The target is a YkgJ family cysteine cluster protein from Nitrospira.

Target sequence: MSPKSMRGQTIPNDPLRATHSTRLQRQTDGWFQRAEAALLGAVPCRAGCSHCCIGPFPITVLDVQALHEGLARLEPHDREEIQRNAAEQTAVLEQAAPSLKQAPFVDQFADAETDRLVTLLEDAPCPALSAEGLCRVYDHRPLTCRSMGIPVVEPTGTFGACAVQTFVPIRRLPASLREEEETLAAQEAVALHQIRLSSPTPGEEVLLPYGFLPSLHTIAGRSRT

Starting minibinder: MTRLEYNKKKMKEIYEELKEAGLPPEELKEAKPALDYIAEQMYKFFKRKIIYYENEKYFVIKN

Predicted starting complex, target first:
Amino acid sequence: MSPKSMRGQTIPNDPLRATHSTRLQRQTDGWFQRAEAALLGAVPCRAGCSHCCIGPFPITVLDVQALHEGLARLEPHDREEIQRNAAEQTAVLEQAAPSLKQAPFVDQFADAETDRLVTLLEDAPCPALSAEGLCRVYDHRPLTCRSMGIPVVEPTGTFGACAVQTFVPIRRLPASLREEEETLAAQEAVALHQIRLSSPTPGEEVLLPYGFLPSLHTIAGRSRT
Amino acid sequence: MTRLEYNKKKMKEIYEELKEAGLPPEELKEAKPALDYIAEQMYKFFKRKIIYYENEKYFVIKN
Repeated sequence: MSPKSMRGQTIPNDPLRATHSTRLQRQTDGWFQRAEAALLGAVPCRAGCSHCCIGPFPITVLDVQALHEGLARLEPHDREEIQRNAAEQTAVLEQAAPSLKQAPFVDQFADAETDRLVTLLEDAPCPALSAEGLCRVYDHRPLTCRSMGIPVVEPTGTFGACAVQTFVPIRRLPASLREEEETLAAQEAVALHQIRLSSPTPGEEVLLPYGFLPSLHTIAGRSRT
Repeated sequence: MTRLEYNKKKMKEIYEELKEAGLPPEELKEAKPALDYIAEQMYKFFKRKIIYYENEKYFVIKN
């Protein structure tokens, strides 16, 4: 398992797709670091904290691609364990919403149906979470995982934060960092639009456990056979 | 106003600026659905966290 896998991390075969995902991940991490500094370290997110790794949420086809890259770097035993855990979780979801067997996308689900599905797995650890509480694909995390400690501000209130965050004083994020967050959202939207144009799919979002299943190569790009 | 309404308003403003700048009708026809898609996807970027938190497992204390 060796040095060869490390040499192929920025694969030239699909440089545009890999570049978009990697750039967006780096920009999101940079934004989070500056937001953490602006909040004077009140954000509780640290290596080894896994509170936001319990219970699923929607992720995009860009996130799925990144997860597959992370899985490919794991020892076969670890990869197979994660995929087995994911299959158990998706089986629960598919029993509750059989349409997911044909197409795992949740783009067209009413919010109440998505919330119901999320609730079924609300105590389930992320398939990639190790017994020691570490993410086995940390460098390939979905975008949401990279920003979970920063609340979303809506006209009706401030939402989000994990359970640990609710005990930390919430400070107003500076307007420039909010603007940068909107720019990240726009950059993701553009990347998703480009994928949709080049490789039409029924949707852009799946619930988290689906991101670990190998069949999503066919979802993101459709089989080329 | 909701985030989605705000995003749609911003995309509409961009569309009108393109029209005022004299973008050909054929390009305007393509720009409209792209801007609508972008507005929706920008909204979903934030919604993915809100769905998780609206399950009332995690609350934000209001200031």

Nothing here is measured in a lab: the structures are computed, and each effect is judged by how a prediction model scores the interface.

Trial 1. What does A34D/F46P/Y58F/F59G do to the starting design? In the binder's second helix, A34 grazes target H193 and F46 packs against target V152, E181, E182 and A185. In the following loop, Y58 hydrogen-bonds to the backbone of target H51 and rests on C162 and A163, while F59 brushes target G160 and T166.

Result: Predicted binding is far weaker, and the model cannot place the binder reliably. Proline within a helix is a likely culprit, but four simultaneous mutations leave the cause open.

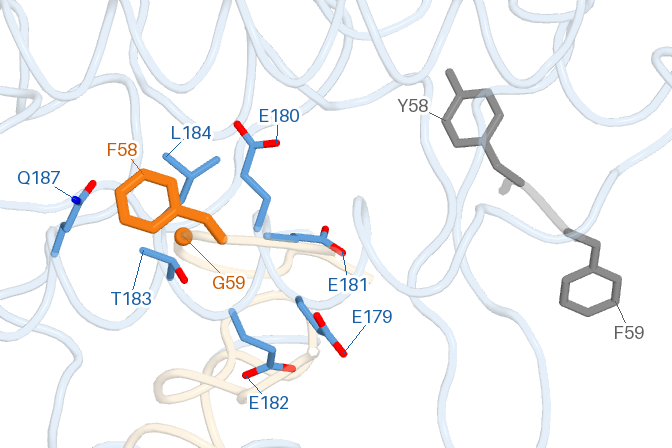
Y58F/F59G laid onto the earlier pose near target E179 to L184 and Q187, with old side chains gray, new ones orange and target residues blue. In every panel, a dashed line is a polar contact in that particular model; some don't hold up in repeat predictions, and the text doesn't count them.

Trial 2. How does Y37L/I51E/Y53D/F59Y fare? In the second helix, Y37 lies against target L192, H193, R196 and E204, hydrogen-bonding to E204. I51 packs on target P58 and T114, and Y53 contacts target M148 and F159 to A161, with a hydrogen bond to the M148 backbone. Loop residue F59 makes only glancing contact.

Result: This variant is far inferior by the score and has no dependable pose. Burying acids where I51 and Y53 pack is probably costly, though neither mutation is tested alone.

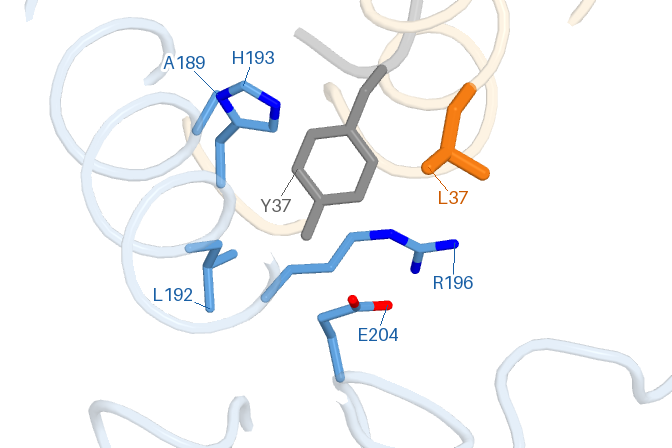
Y37L laid onto the earlier pose beside target L192, H193, R196 and E204.

Trial 3. What comes of N7Y, in the binder's first helix, where the asparagine only just reaches target E182?

Result: The mutant is predicted to bind more tightly and becomes the incumbent. Y7 both packs against target E182 and hydrogen-bonds to it, suggesting that the longer side chain closes a gap. Other contacts shift too, including a new salt bridge from binder K49 to target E181.

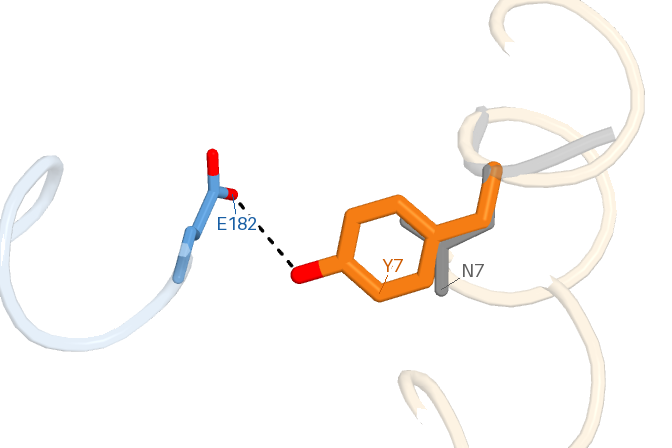
N7Y beside target E182.

Trial 4. In the second helix, E54 skims target D115. What happens with E54M?

Result: Predicted binding is about the same, so E54 stays. The methionine packs on target F159, but binder K49 loses its salt bridge and I51 its contact with target F57. The gains and losses may cancel.

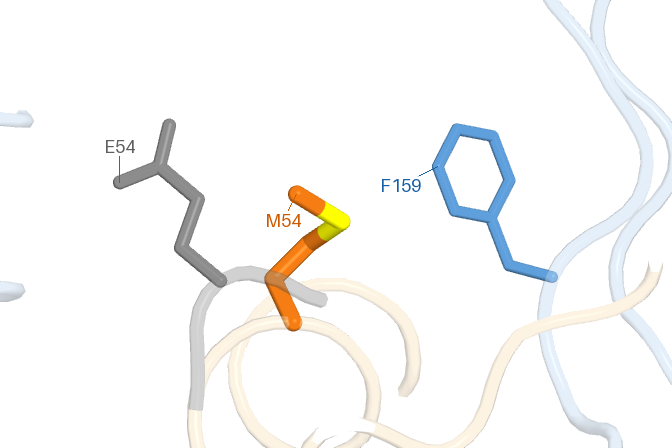
E54M near target F159, with the old binder laid onto the new pose.

Trial 5. Does K57R matter, at a loop position with no lasting target contact in the incumbent?

Result: The score hardly moves, and the mutation is dropped. Arginine keeps the positive charge and finds no steady partner either.

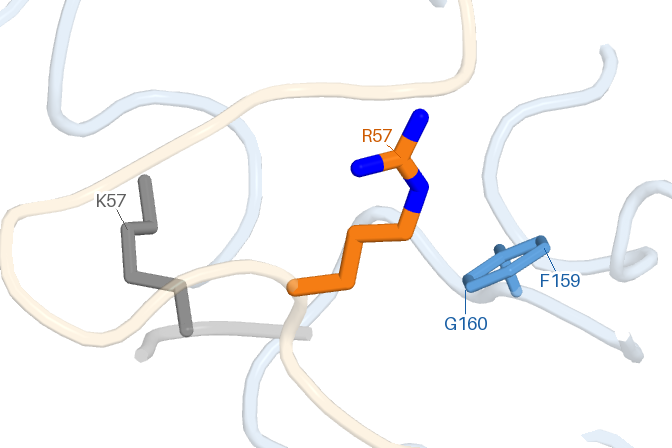
K57R near target F159 and G160, with the old binder laid onto the new pose.

Trial 6. K49, in the second helix, hydrogen-bonds to the backbone of target S147 and I150, packs on S147 and V152, and pairs with E181. What is the effect of K49R?

Result: The two are level by the score, and lysine remains. Arginine preserves those interactions, adding a hydrogen bond to target S147 and packing on M148. Either long, positive hydrogen-bond donor seems to satisfy this site.

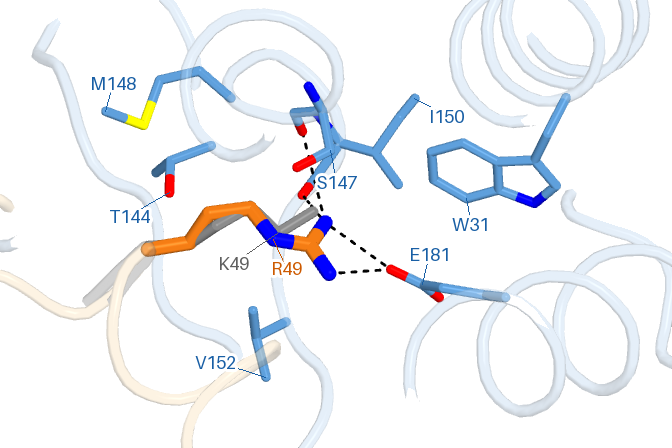
K49R among target S147, M148, I150, V152 and E181.

Trial 7. What about I61L? This loop isoleucine packs on target P151 and T158 and shares a backbone hydrogen bond with T158.

Result: Predicted binding is essentially unchanged, and I61 is kept. Leucine merely grazes target T166, while the backbone bond to target G160 passes from binder F59 to Y58. The tail appears able to settle in several comparable ways.

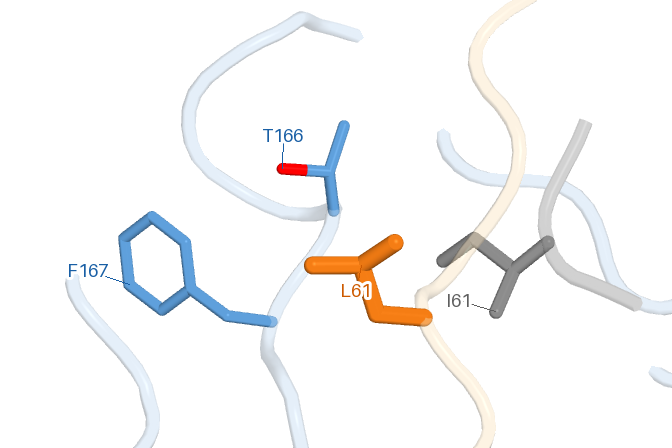
I61L near target T166 and F167, with the old binder laid onto the new pose.

Trial 8. What does F46P do by itself, replacing the second-helix ring that sits against target V152, E181, E182 and A185?

Result: The mutant is predicted to bind far more weakly, with no trustworthy pose. Proline removes a large packing surface and lacks the backbone NH that a helix needs, and either loss could be responsible. This mutation alone could account for trial 1.

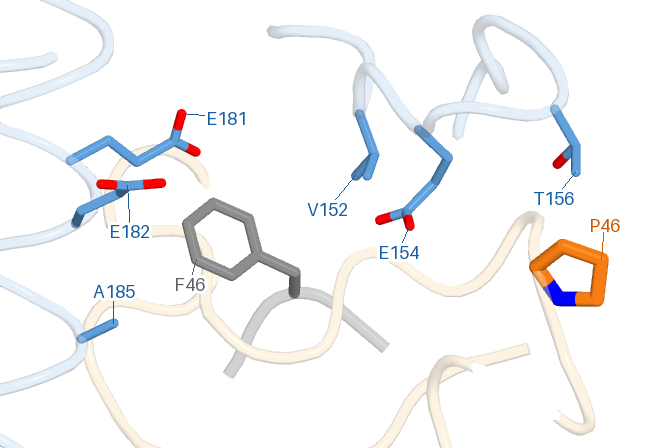
F46P laid onto the earlier pose beside target V152, E181, E182 and A185.

Trial 9. I38 packs from the second helix onto target A189 and V190. How does I38L compare?

Result: It is neither superior nor inferior by the score, so the incumbent stands. Leucine touches the same two residues, suggesting that this nonpolar patch is indifferent to where the side chain branches.

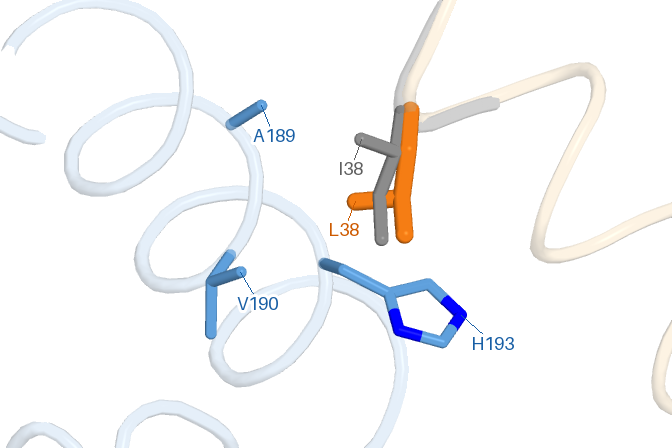
I38L beside target A189, V190 and H193.

Trial 10. What follows from K57E, which reverses the charge of a loop lysine that has no steady partner?

Result: Predicted binding holds about even, and K57 stays. Glutamate makes no lasting contact either. Together with trial 5, this suggests that charge here matters little in this incumbent.

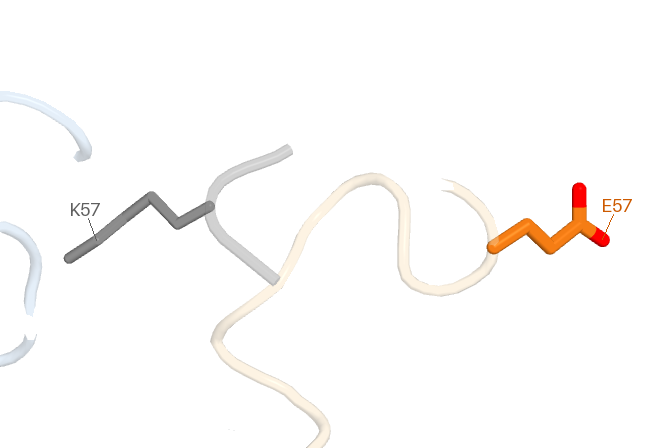
K57E, with the old binder laid onto the new pose and no target residue close enough to draw.

Trial 11. In the incumbent, Y52 of the second helix makes only faint contact with target V118. What does Y52L change?

Result: By the score, very little, and tyrosine is retained. Leucine packs on target F57, T144 and M148, so the contacts do not explain the tie.

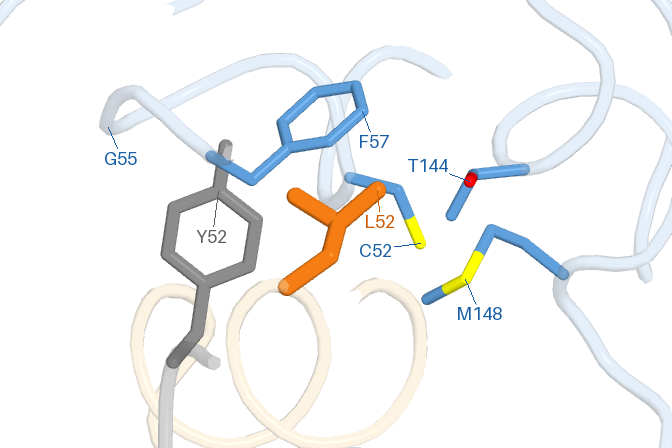
Y52L beside target F57, T144 and M148, with the old binder laid onto the new pose.

Trial 12. How does Y7M/K49P/Y52L/F59Y turn out? Y7 bonds to target E182, K49 engages target S147, I150, V152 and E181, and Y52 grazes target V118. F59 rests on target C162 and A163 and shares a backbone hydrogen bond with G160.

Result: The variant is predicted to bind much more weakly, and no convincing complex emerges. Y52L is neutral alone, which makes it an unlikely cause. K49P is the main suspect, since it removes a well-connected donor and puts proline in the helix, but losing Y7 may contribute.

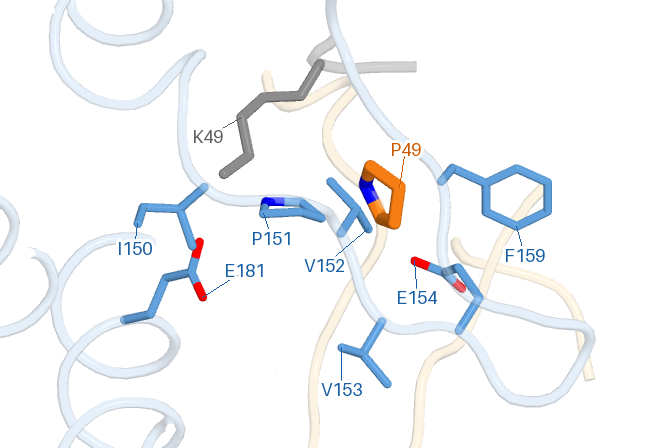
K49P laid onto the earlier pose near target I150, V152 and E181.

Trial 13. What is the outcome of K10I/Y37H/E56H/V60K? K10, in the first helix, brushes target E182, and Y37 lies against target L192, H193, R196 and E204, bonding to E204. In the loop, E56 has no steady contact and V60 packs on target F159.

Result: Predicted binding is stronger, and this becomes the incumbent, in a shifted pose. I10 packs on target P3, and H37 hydrogen-bonds to target H193, R196 and E204. H56 bonds to the backbone of target H51 and I54, while K60 has no stable contact. Histidine can both donate and accept hydrogen bonds, which may suit these polar sites, but no single mutation can be credited.

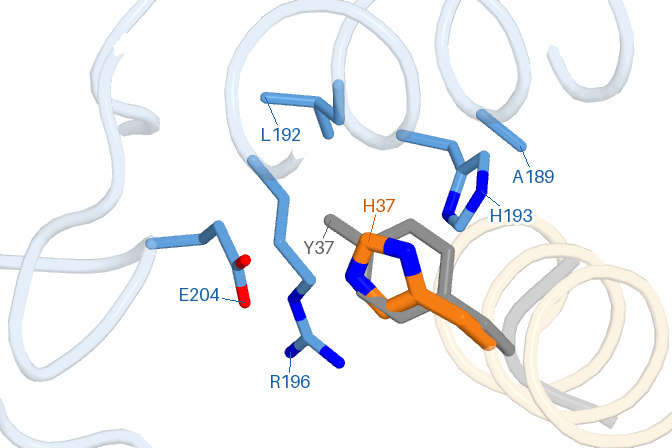
Y37H beside target L192, H193, R196 and E204.

Trial 14. Loop residue F59 now packs on target C52, A161 and C162. What does F59Y do on its own?

Result: The score is much the same, and phenylalanine stays. Tyrosine only skims target G160 and A161, and binder H56 and Y58 each lose a hydrogen bond. Its tolerance here suggests that F59Y is not the main problem in trials 2 and 12.

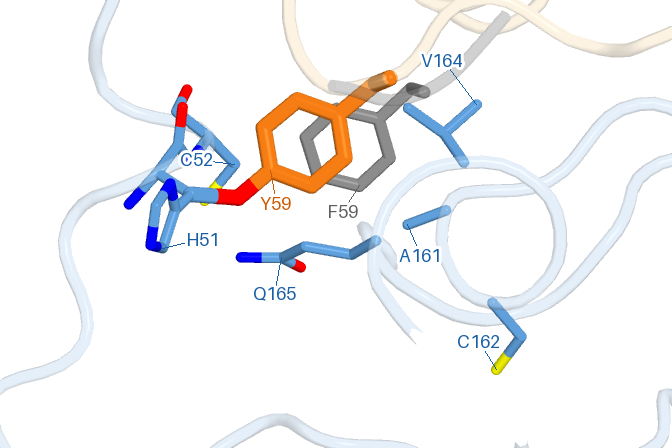
F59Y near target C52, A161 and C162.

Trial 15. H56 reaches from the loop to the backbone of target H51 and I54. How does H56K compare?

Result: Predicted binding is comparable, so H56 remains. Lysine bonds to the backbone of target I54 and E122, and the tail gains contacts while binder Y52, N55 and K57 lose polar ones. Histidine and lysine can both donate hydrogen bonds to backbone carbonyls, which the original glutamate normally cannot.

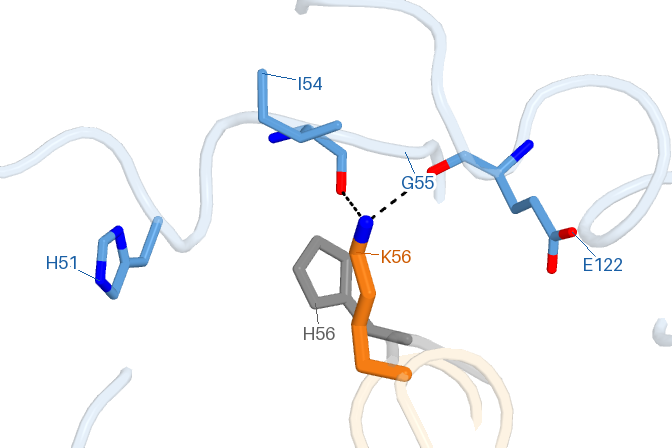
H56K near target H51, I54 and E122.

Trial 16. What happens with Y7N/I10K/H37Y/H56E, which restores four starting residues? Y7 contacts target E182, I10 packs on target P3, H37 bonds to target H193, R196 and E204, and H56 bonds to the backbone of target H51 and I54.

Result: This variant is far inferior by the score. N7 only grazes target E182, K10 and E56 lack steady contacts, and Y37 hydrogen-bonds to target E204 alone. Only V60K still distinguishes it from the start, so the predicted gain appears to depend on some or all of the four reverted positions.

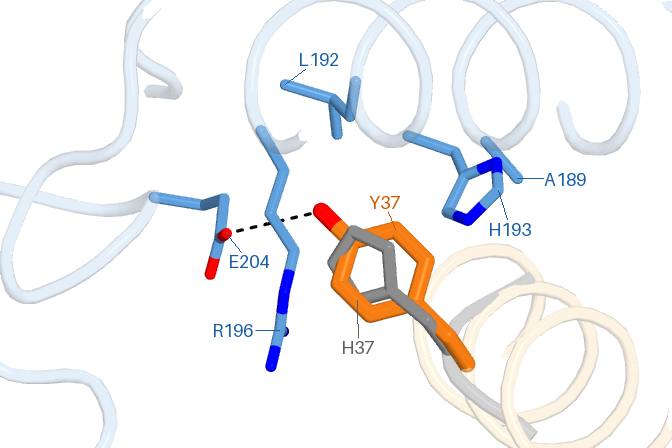
H37Y beside target L192, H193, R196 and E204.

The best design is the incumbent from trial 13, carrying N7Y/K10I/Y37H/E56H/V60K. It has a confidently modelled interface and is predicted to bind far more tightly than the start.

Final sequence: MTRLEYYKKIMKEIYEELKEAGLPPEELKEAKPALDHIAEQMYKFFKRKIIYYENHKYFKIKN

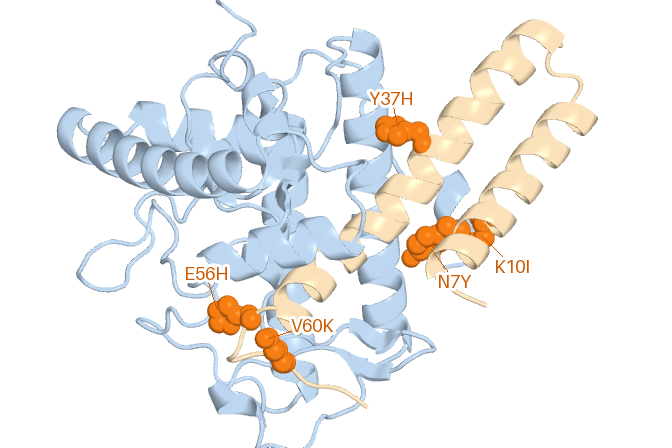
The whole final complex, with the target pale blue, the binder pale orange and side chains that differ from the start as orange spheres.

What does this target want from a binder? The predictions favor an intact second helix that lays nonpolar side chains (I38, M42, F45 and F46) along the target helix from E181 to A189. Binder I50, I51 and Y53 extend that packing to target V152, P58 and F159. Position 49 suits a long, positive donor, lysine or arginine, facing the backbone of target S147 and I150. Binder R3, K44, K47 and R48 pair with target acids, though they are never mutated here.

Around this core, the predictions favor tyrosine at binder position 7 against target E182, the only gain traced to a single mutation. Isoleucine at 10, histidine at 37 and a donor such as histidine or lysine at 56 are favored as a group. The substitutions tried singly at 38, 52, 54, 57, 59 and 61 make little difference, even when they add contacts. The clearest thing to avoid is proline at 46. Proline at 49 and acids at 51 and 53 also look unfavorable, though they appear only alongside other mutations.